The target was a DUF961 family protein from Staphylococcus.

Target sequence: MDLVVDFEKTFGEINFLGKEEKEVTKPTSDGGYTKTGEKFYKYTLASEVTGKDIVVKCDKEHEFKRFEPVKLVNGTVKPYVQNSGNFSMVNFSINAEDITSAGASSVDSVPNSKSQSK

Starting nanobody, numbered sequentially along the chain: QVQLQESGGGLVQPGGSLRLSCAASGRTFRGYVRSWFRQAPGKEREFVAVADSLLDFTFYADSVQGRFTVSRDDAKNTVYLQMNSLKPEDTAVYYCAIGRLDGNNVKPAYWGQGTQVTVSA

A model of the two together, with the target as the first chain:
């Protein structure tokens, strides 16, 4: 189940760092994977609030300038538990229907009066 | 630092209910996530539930979905785990943890001491 999440509340301002084109795969019955021919993009975005990069998957390709502020359109989170040896961790698969520039003009975001927080 | 204190454990019959509390003292930072884990004798510690005000969601392990509910009281800096329809398989030490958002994951940073829950006829 994908959860709709307020990413600005969680990650604050996010800035474009890079993207990587990926091909959609699906599992096979023998535990392997086969390629489907469909493509998606993994966007690496810096989160100023957490100080860590996040990865967001999106089917739409965009060209952003490095460090350009962006926003997720209909961002969703799919949490899952990943076991590694003796440890369990909660991981998040983050998807967005679209990613848009959060620059001055065409972005319809409410300016956060605290977006430049100290 | 953050200190966590669980309470509310005990002995209960199958089908019964318990409510666990996890009070936190100290300051937490943006990006901290409160979660519940449990460890049965001879088993590895397993995830039970997470509640995160920053992500505005809750998420449960399949084994407790529909029976356990997480809630919180921000004024008391306390998170609760309501456990209903308890089964002997729920017997474990229950731990509260605070984790940090680390990219696309949560890294546990602080653990409570644990509270014993025993479900026995």

All structures and binding outcomes described here were predicted rather than measured.

The first candidate carried glycine in place of Asn104, in the binder's CDR3, and its predicted binding fell far below that of the parent, the best design so far. The asparagine had rested against target Val55 and hydrogen-bonded to the backbones of Val55 and Phe92. With glycine, no reliable binding mode emerged, suggesting that this side chain anchored the loop. Asn104 was retained.

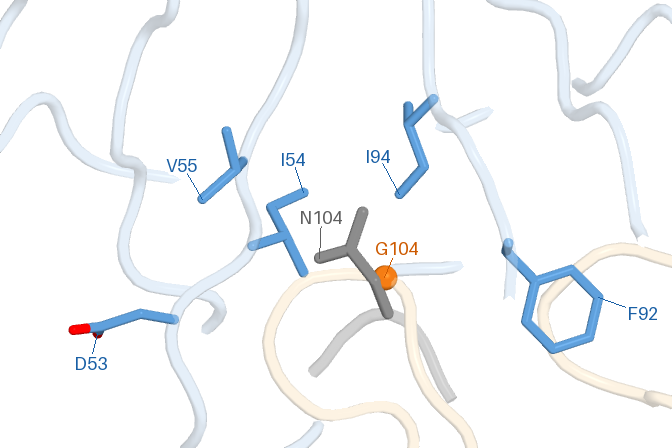
Glycine in place of Asn104 near target Val55 and Phe92, with the old side chain gray, the new residue orange and target residues blue. Here and below, any dashes link polar atoms that lie close in one sampled model; a bond that most other predictions lack is treated as absent in the text.

With tyrosine in place of Leu54 and leucine in place of Phe57, both in CDR2, the modelled complex remained about as strong. Tyr54 preserved a backbone hydrogen bond to target Thr10, an interaction open to many residue types. Leu57 still reached target Leu3 but no longer Phe92. Both side chains remained bulky and largely nonpolar, which may explain the tolerance. Neither edit was kept.

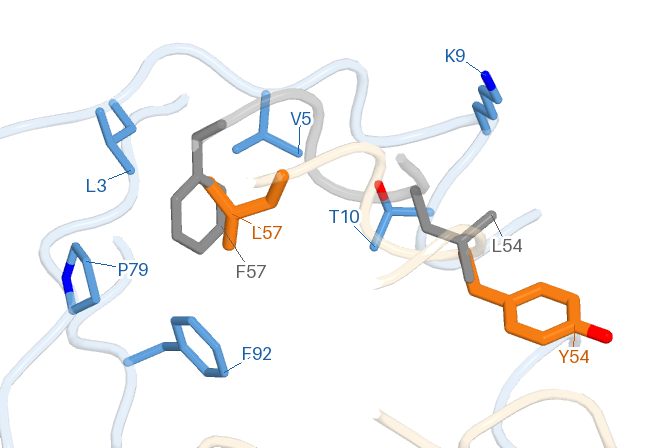
Tyrosine in place of Leu54 and leucine in place of Phe57, with target Leu3, Thr10 and Phe92.

Between the parent and a candidate with leucine in place of both Gly31 (CDR1) and Val106 (CDR3), the better predicted binder was the candidate. Leu31, like glycine, made no consistent contact, while Leu106 kept the valine's backbone pairing with target Val90 and its packing against Val90 and Phe92. Binder Phe59 gained contact with target Val81 and Val90, and framework Phe47 a hydrogen bond to target Ser88, although binder Phe57 and Asn105 lost contacts. The nanobody may have seated better, but neither edit could be credited alone. Both passed into the new parent.

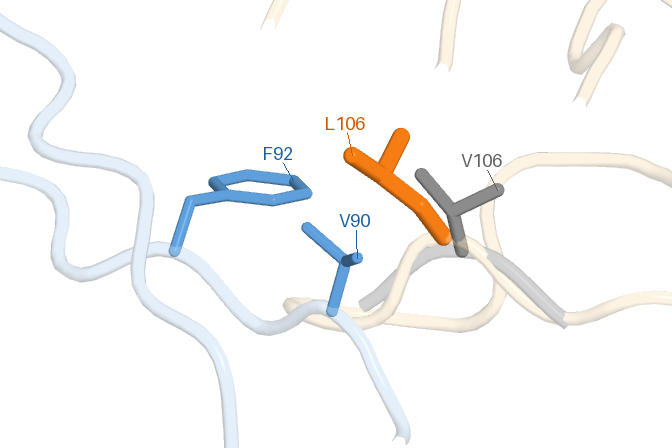
Leucine in place of Val106, with target Val90 and Phe92.

Once methionine stood in place of both Asp102 and Leu106 in CDR3, binding was expected to decrease. Met102 lay against target Lys52 but could not reproduce the aspartate's salt bridge. Met106 held on to target Val90 but lost Phe92, and the binder shifted. Either the missing charge or the altered packing could have been responsible, and the parent stood.

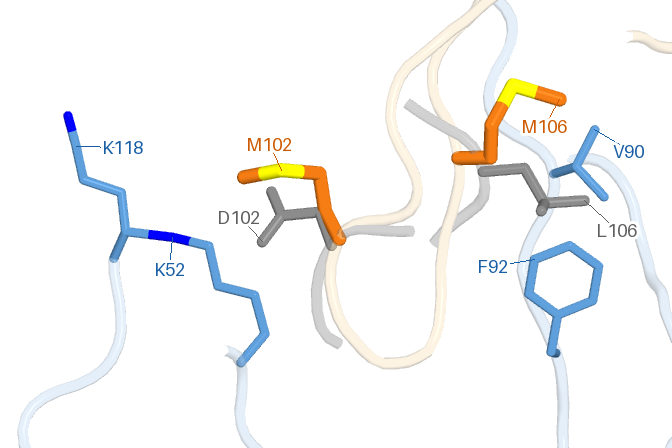
Methionine in place of Asp102 and Leu106, with target Lys52, Val90 and Phe92.

Owing to asparagine in place of Asp102 together with arginine in place of Asn105, the predicted complex weakened greatly. Arg105 turned a marginal CDR3 contact into packing and a hydrogen bond with target Asn91. Neutral Asn102, however, only grazed target Lys52, and CDR2 lost contacts with target Thr10, Pro79 and Phe92. The new bond apparently could not offset these losses, and both edits were dropped.

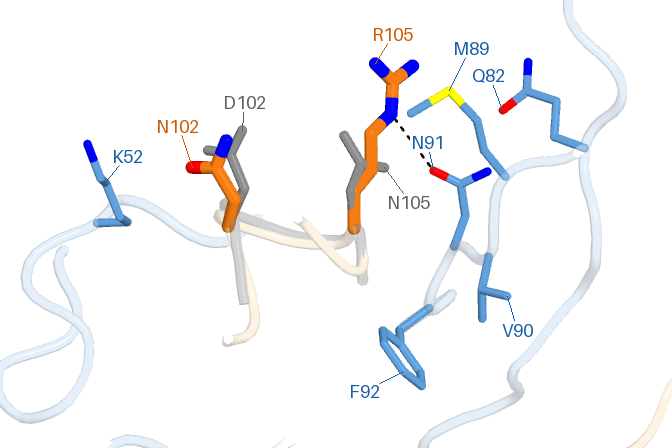
Asparagine in place of Asp102 and arginine in place of Asn105, with target Lys52 and Asn91.

Of the parent and a candidate with phenylalanine in place of Asp52 in CDR2, the candidate was predicted to bind better. The aspartate had made no lasting contact, whereas the new ring met target Phe92, and binder Asn105 regained contact with target Asn91. An aromatic group probably suited this hydrophobic neighbourhood better than a carboxylate, which is costly to shield from water. Phe52 was carried forward.

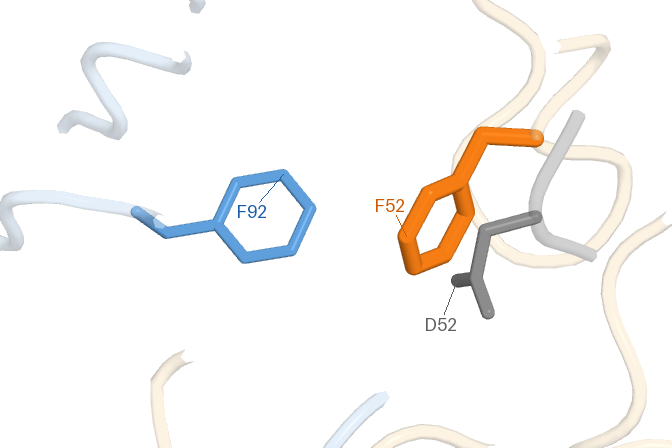
Phenylalanine in place of Asp52, with target Phe92.

With aspartate in place of Leu54 and arginine in place of Gly103, expected binding dropped sharply. Residue 54 moved its contact from target Thr10 to Lys9. In CDR3, where glycine had only skirted the surface, Arg103 formed a salt bridge and a backbone hydrogen bond with target Asp53. Yet the neighbouring Asp102 lost its bridge to target Lys52, and binder Leu55 left target Thr10. A new ion pair thus did not ensure a better interface, and the parent was unchanged.

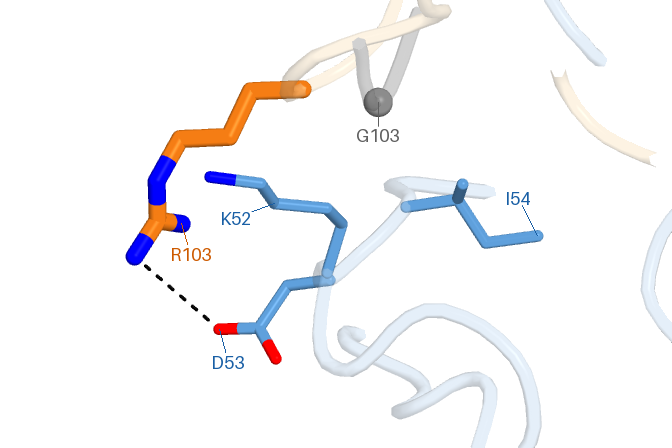
Arginine in place of Gly103, with target Lys52, Asp53 and Ile54.

Glycine in place of Asp56, combined with serine in place of Asn105, strengthened the modelled complex. Asp56 in CDR2 had lacked a steady partner, and glycine merely brushed target Leu3, Val4 and Val5. Ser105 hydrogen-bonded to target Asn91, which the asparagine had simply leaned against. The gain could have come from that bond, from removing a charge near nonpolar residues, or from both. This candidate became the parent.

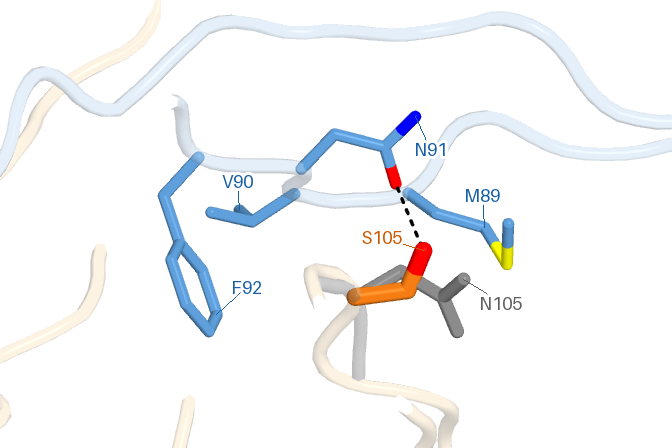
Serine in place of Asn105, with target Asn91 and its neighbours.

Set against a candidate with glutamate in place of Leu54 and serine in place of Asp102, the parent was by far the better predicted binder. Leu54 had by now paired its backbone with target Asp6 and lain against Lys9, whereas Glu54 held no stable contact. Ser102 scarcely reached target Lys52, and the nanobody changed position. Loosening two loops together probably explained the decline, and neither edit was adopted.

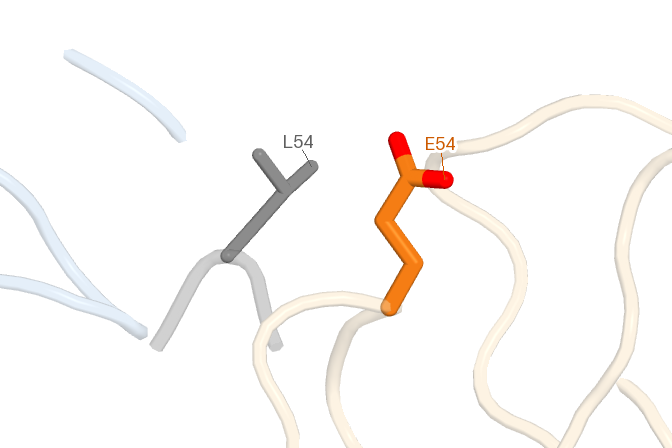
Glutamate in place of Leu54, with the old binder overlaid on the new pose and no target residue close enough to draw.

When glycine was put in place of Leu54 and asparagine in place of Leu55, binding was expected to decrease steeply. Gly54 gave up target Asp6 and Lys9. Leu55 had nestled among target Thr10, Phe11, Val77 and Phe92, but the polar Asn55 met only Lys9, and the binder moved. CDR2 seemed to need nonpolar bulk here, so both leucines stayed.

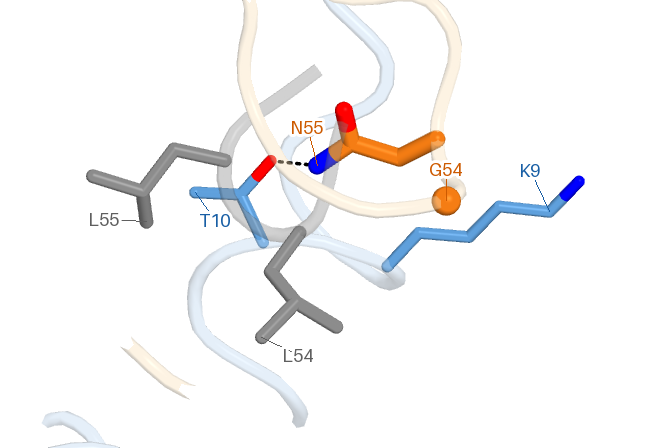
Glycine in place of Leu54 and asparagine in place of Leu55, with target Lys9 and Thr10 and the old binder overlaid on the new pose.

Owing to serine in place of Phe57, the computed complex became much weaker. The ring had covered target Val77, Pro79 and Val90, whereas serine found no regular partner and the pose shifted. Since leucine had been tolerated in an earlier paired edit, the requirement was probably hydrophobic bulk rather than aromaticity itself. Phe57 remained.

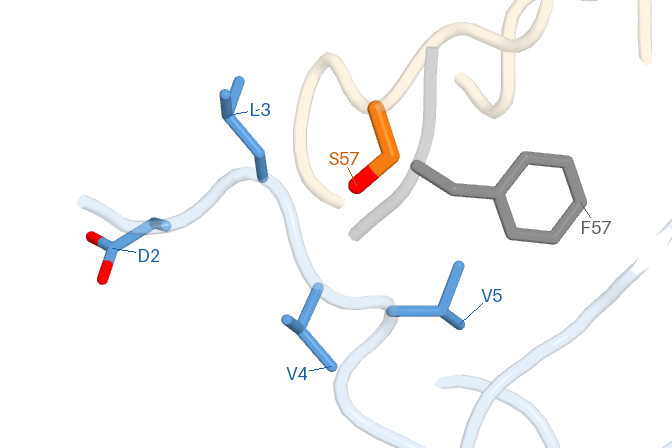
Serine in place of Phe57, with target Asp2 to Val5 and the old binder overlaid on the new pose.

Of the parent and a candidate bearing only glutamate in place of Leu54, the parent was predicted to bind far better. Glu54 lost the backbone pairing with target Asp6 and hardly met Lys9, despite their opposite charges. New nonpolar contacts elsewhere in CDR2 did not compensate. This edit was therefore sufficient for a large loss, perhaps because a carboxylate was unwelcome near Asp6, and it was discarded.

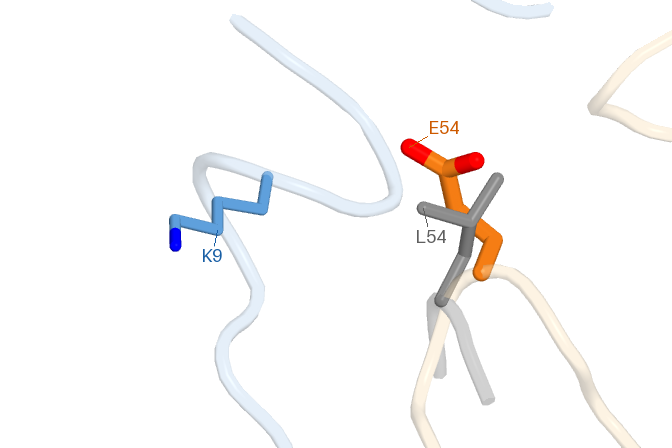
Glutamate in place of Leu54, with target Lys9 and the old binder overlaid on the new pose.

Once glutamate in place of Leu54 was joined by isoleucine in place of Lys107, expected binding again lay far below the parent's. Glu54 exchanged the leucine's contacts for packing and a backbone hydrogen bond at target Thr10. In CDR3, Lys107 had only skimmed target Met89, and isoleucine made no persistent contact. The second edit offered no apparent rescue, and the parent was retained.

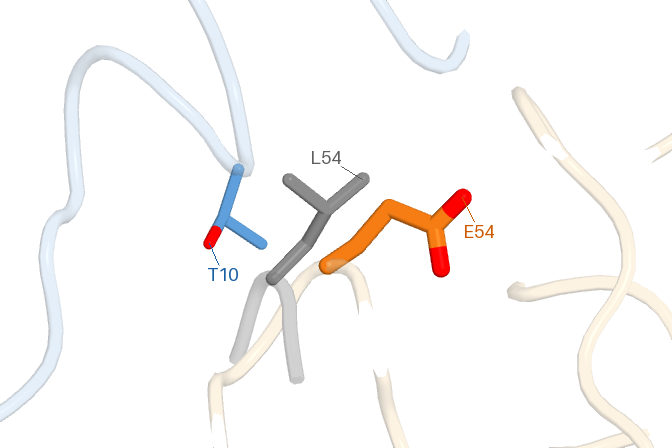
Glutamate in place of Leu54, with target Thr10 and the old binder overlaid on the new pose.

With glutamine in place of Leu101 and phenylalanine in place of Leu106, both in CDR3, the predicted complex weakened markedly. Leu101 had touched target Phe11, Thr50 and Phe92, of which glutamine kept only Phe92. Phe106 preserved the interactions with target Val90, but framework contacts with target Asn86 and Ser88 disappeared. A polar amide may have fitted the hydrophobic patch poorly, or the larger ring may have unsettled the binder. Both edits were set aside.

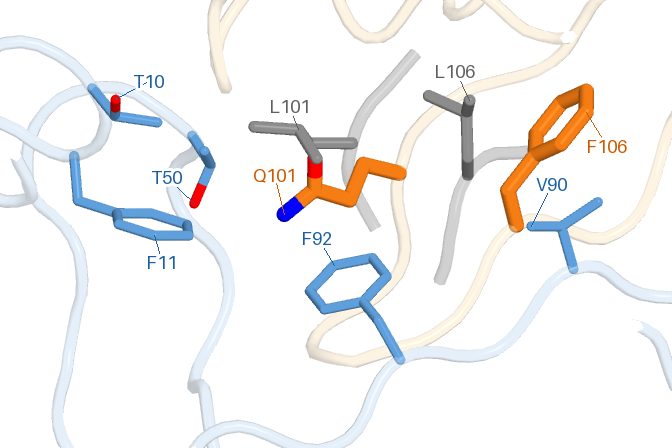
Glutamine in place of Leu101 and phenylalanine in place of Leu106, with target Phe11, Thr50, Val90 and Phe92.

Between the parent and a candidate with proline in place of Gly103, the prediction strongly favored the parent. Glycine had lain lightly along target Phe11, Lys52, Asp53, Ile54 and Phe92, and with proline the binder could not be placed with confidence. Such faint contacts did not explain the loss, but proline's rigid ring may have prevented the loop shape that positioned Asp102 and Asn104. Gly103 was kept.

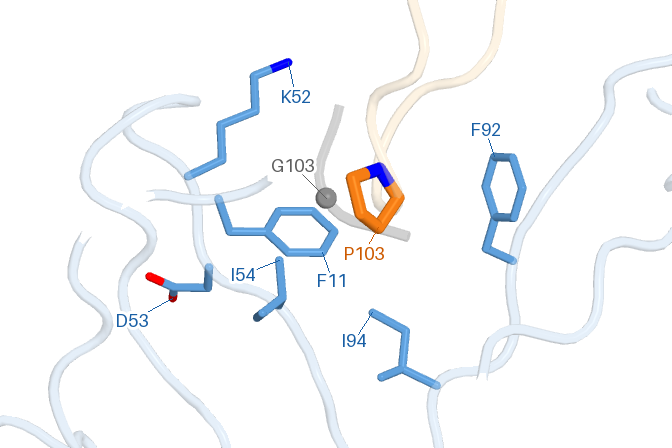
Proline in place of Gly103, with target Phe11, Lys52, Asp53, Ile54 and Phe92.

With glycine in place of Phe59 in CDR2, binding was expected to fall substantially. The ring had spanned target Pro79, Tyr80, Val81 and Val90. Gly59 only brushed target Leu3 and Val4 in a displaced pose, and framework Phe47 lost target Val81 and Ser88. The ring presumably held this side of the interface in position, and the edit was not taken up.

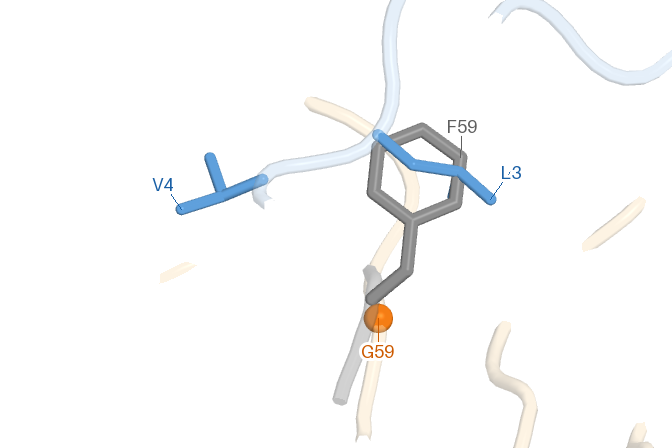
Glycine in place of Phe59, with target Leu3 and Val4 and the old binder overlaid on the new pose.

The best design overall carried leucine in place of Gly31 and Val106, phenylalanine in place of Asp52, glycine in place of Asp56 and serine in place of Asn105. It was predicted to bind far better than the starting nanobody, through a confidently modelled interface.

Final sequence: QVQLQESGGGLVQPGGSLRLSCAASGRTFRLYVRSWFRQAPGKEREFVAVAFSLLGFTFYADSVQGRFTVSRDDAKNTVYLQMNSLKPEDTAVYYCAIGRLDGNSLKPAYWGQGTQVTVSA

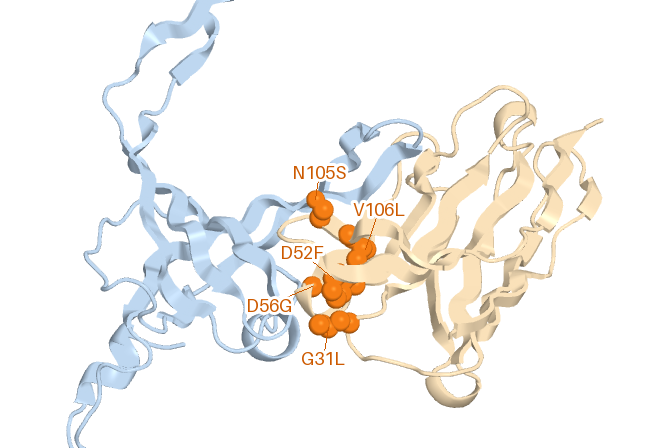
The final complex, with the target pale blue, the binder pale orange and side chains that differ from the start as orange spheres.

The predictions favored hydrophobic cover for the target surface formed by Phe11, Val77, Pro79, Val81, Val90 and Phe92. The binder supplied it through Phe47, Leu55, Phe57, Phe59, Leu101 and Leu106, with the clearest evidence for large side chains at 57 and 59. Phenylalanine was preferred to aspartate at binder position 52, although its contact with target Phe92 did not persist in the final model. Position 54, beside target Asp6 and Lys9, fared best with a bulky, uncharged residue.

In CDR3, the predictions favored Asn104 for bonding to the backbones of target Val55 and Phe92, a flexible Gly103, and backbone pairing between residue 106 and target Val90. Paired edits also supported Asp102 opposite target Lys52 and a small polar Ser105 beside target Asn91. They argued against glutamate at binder position 54, proline at 103, glycine at 104, removal of the charge at 102, and small or polar replacements within the hydrophobic cover.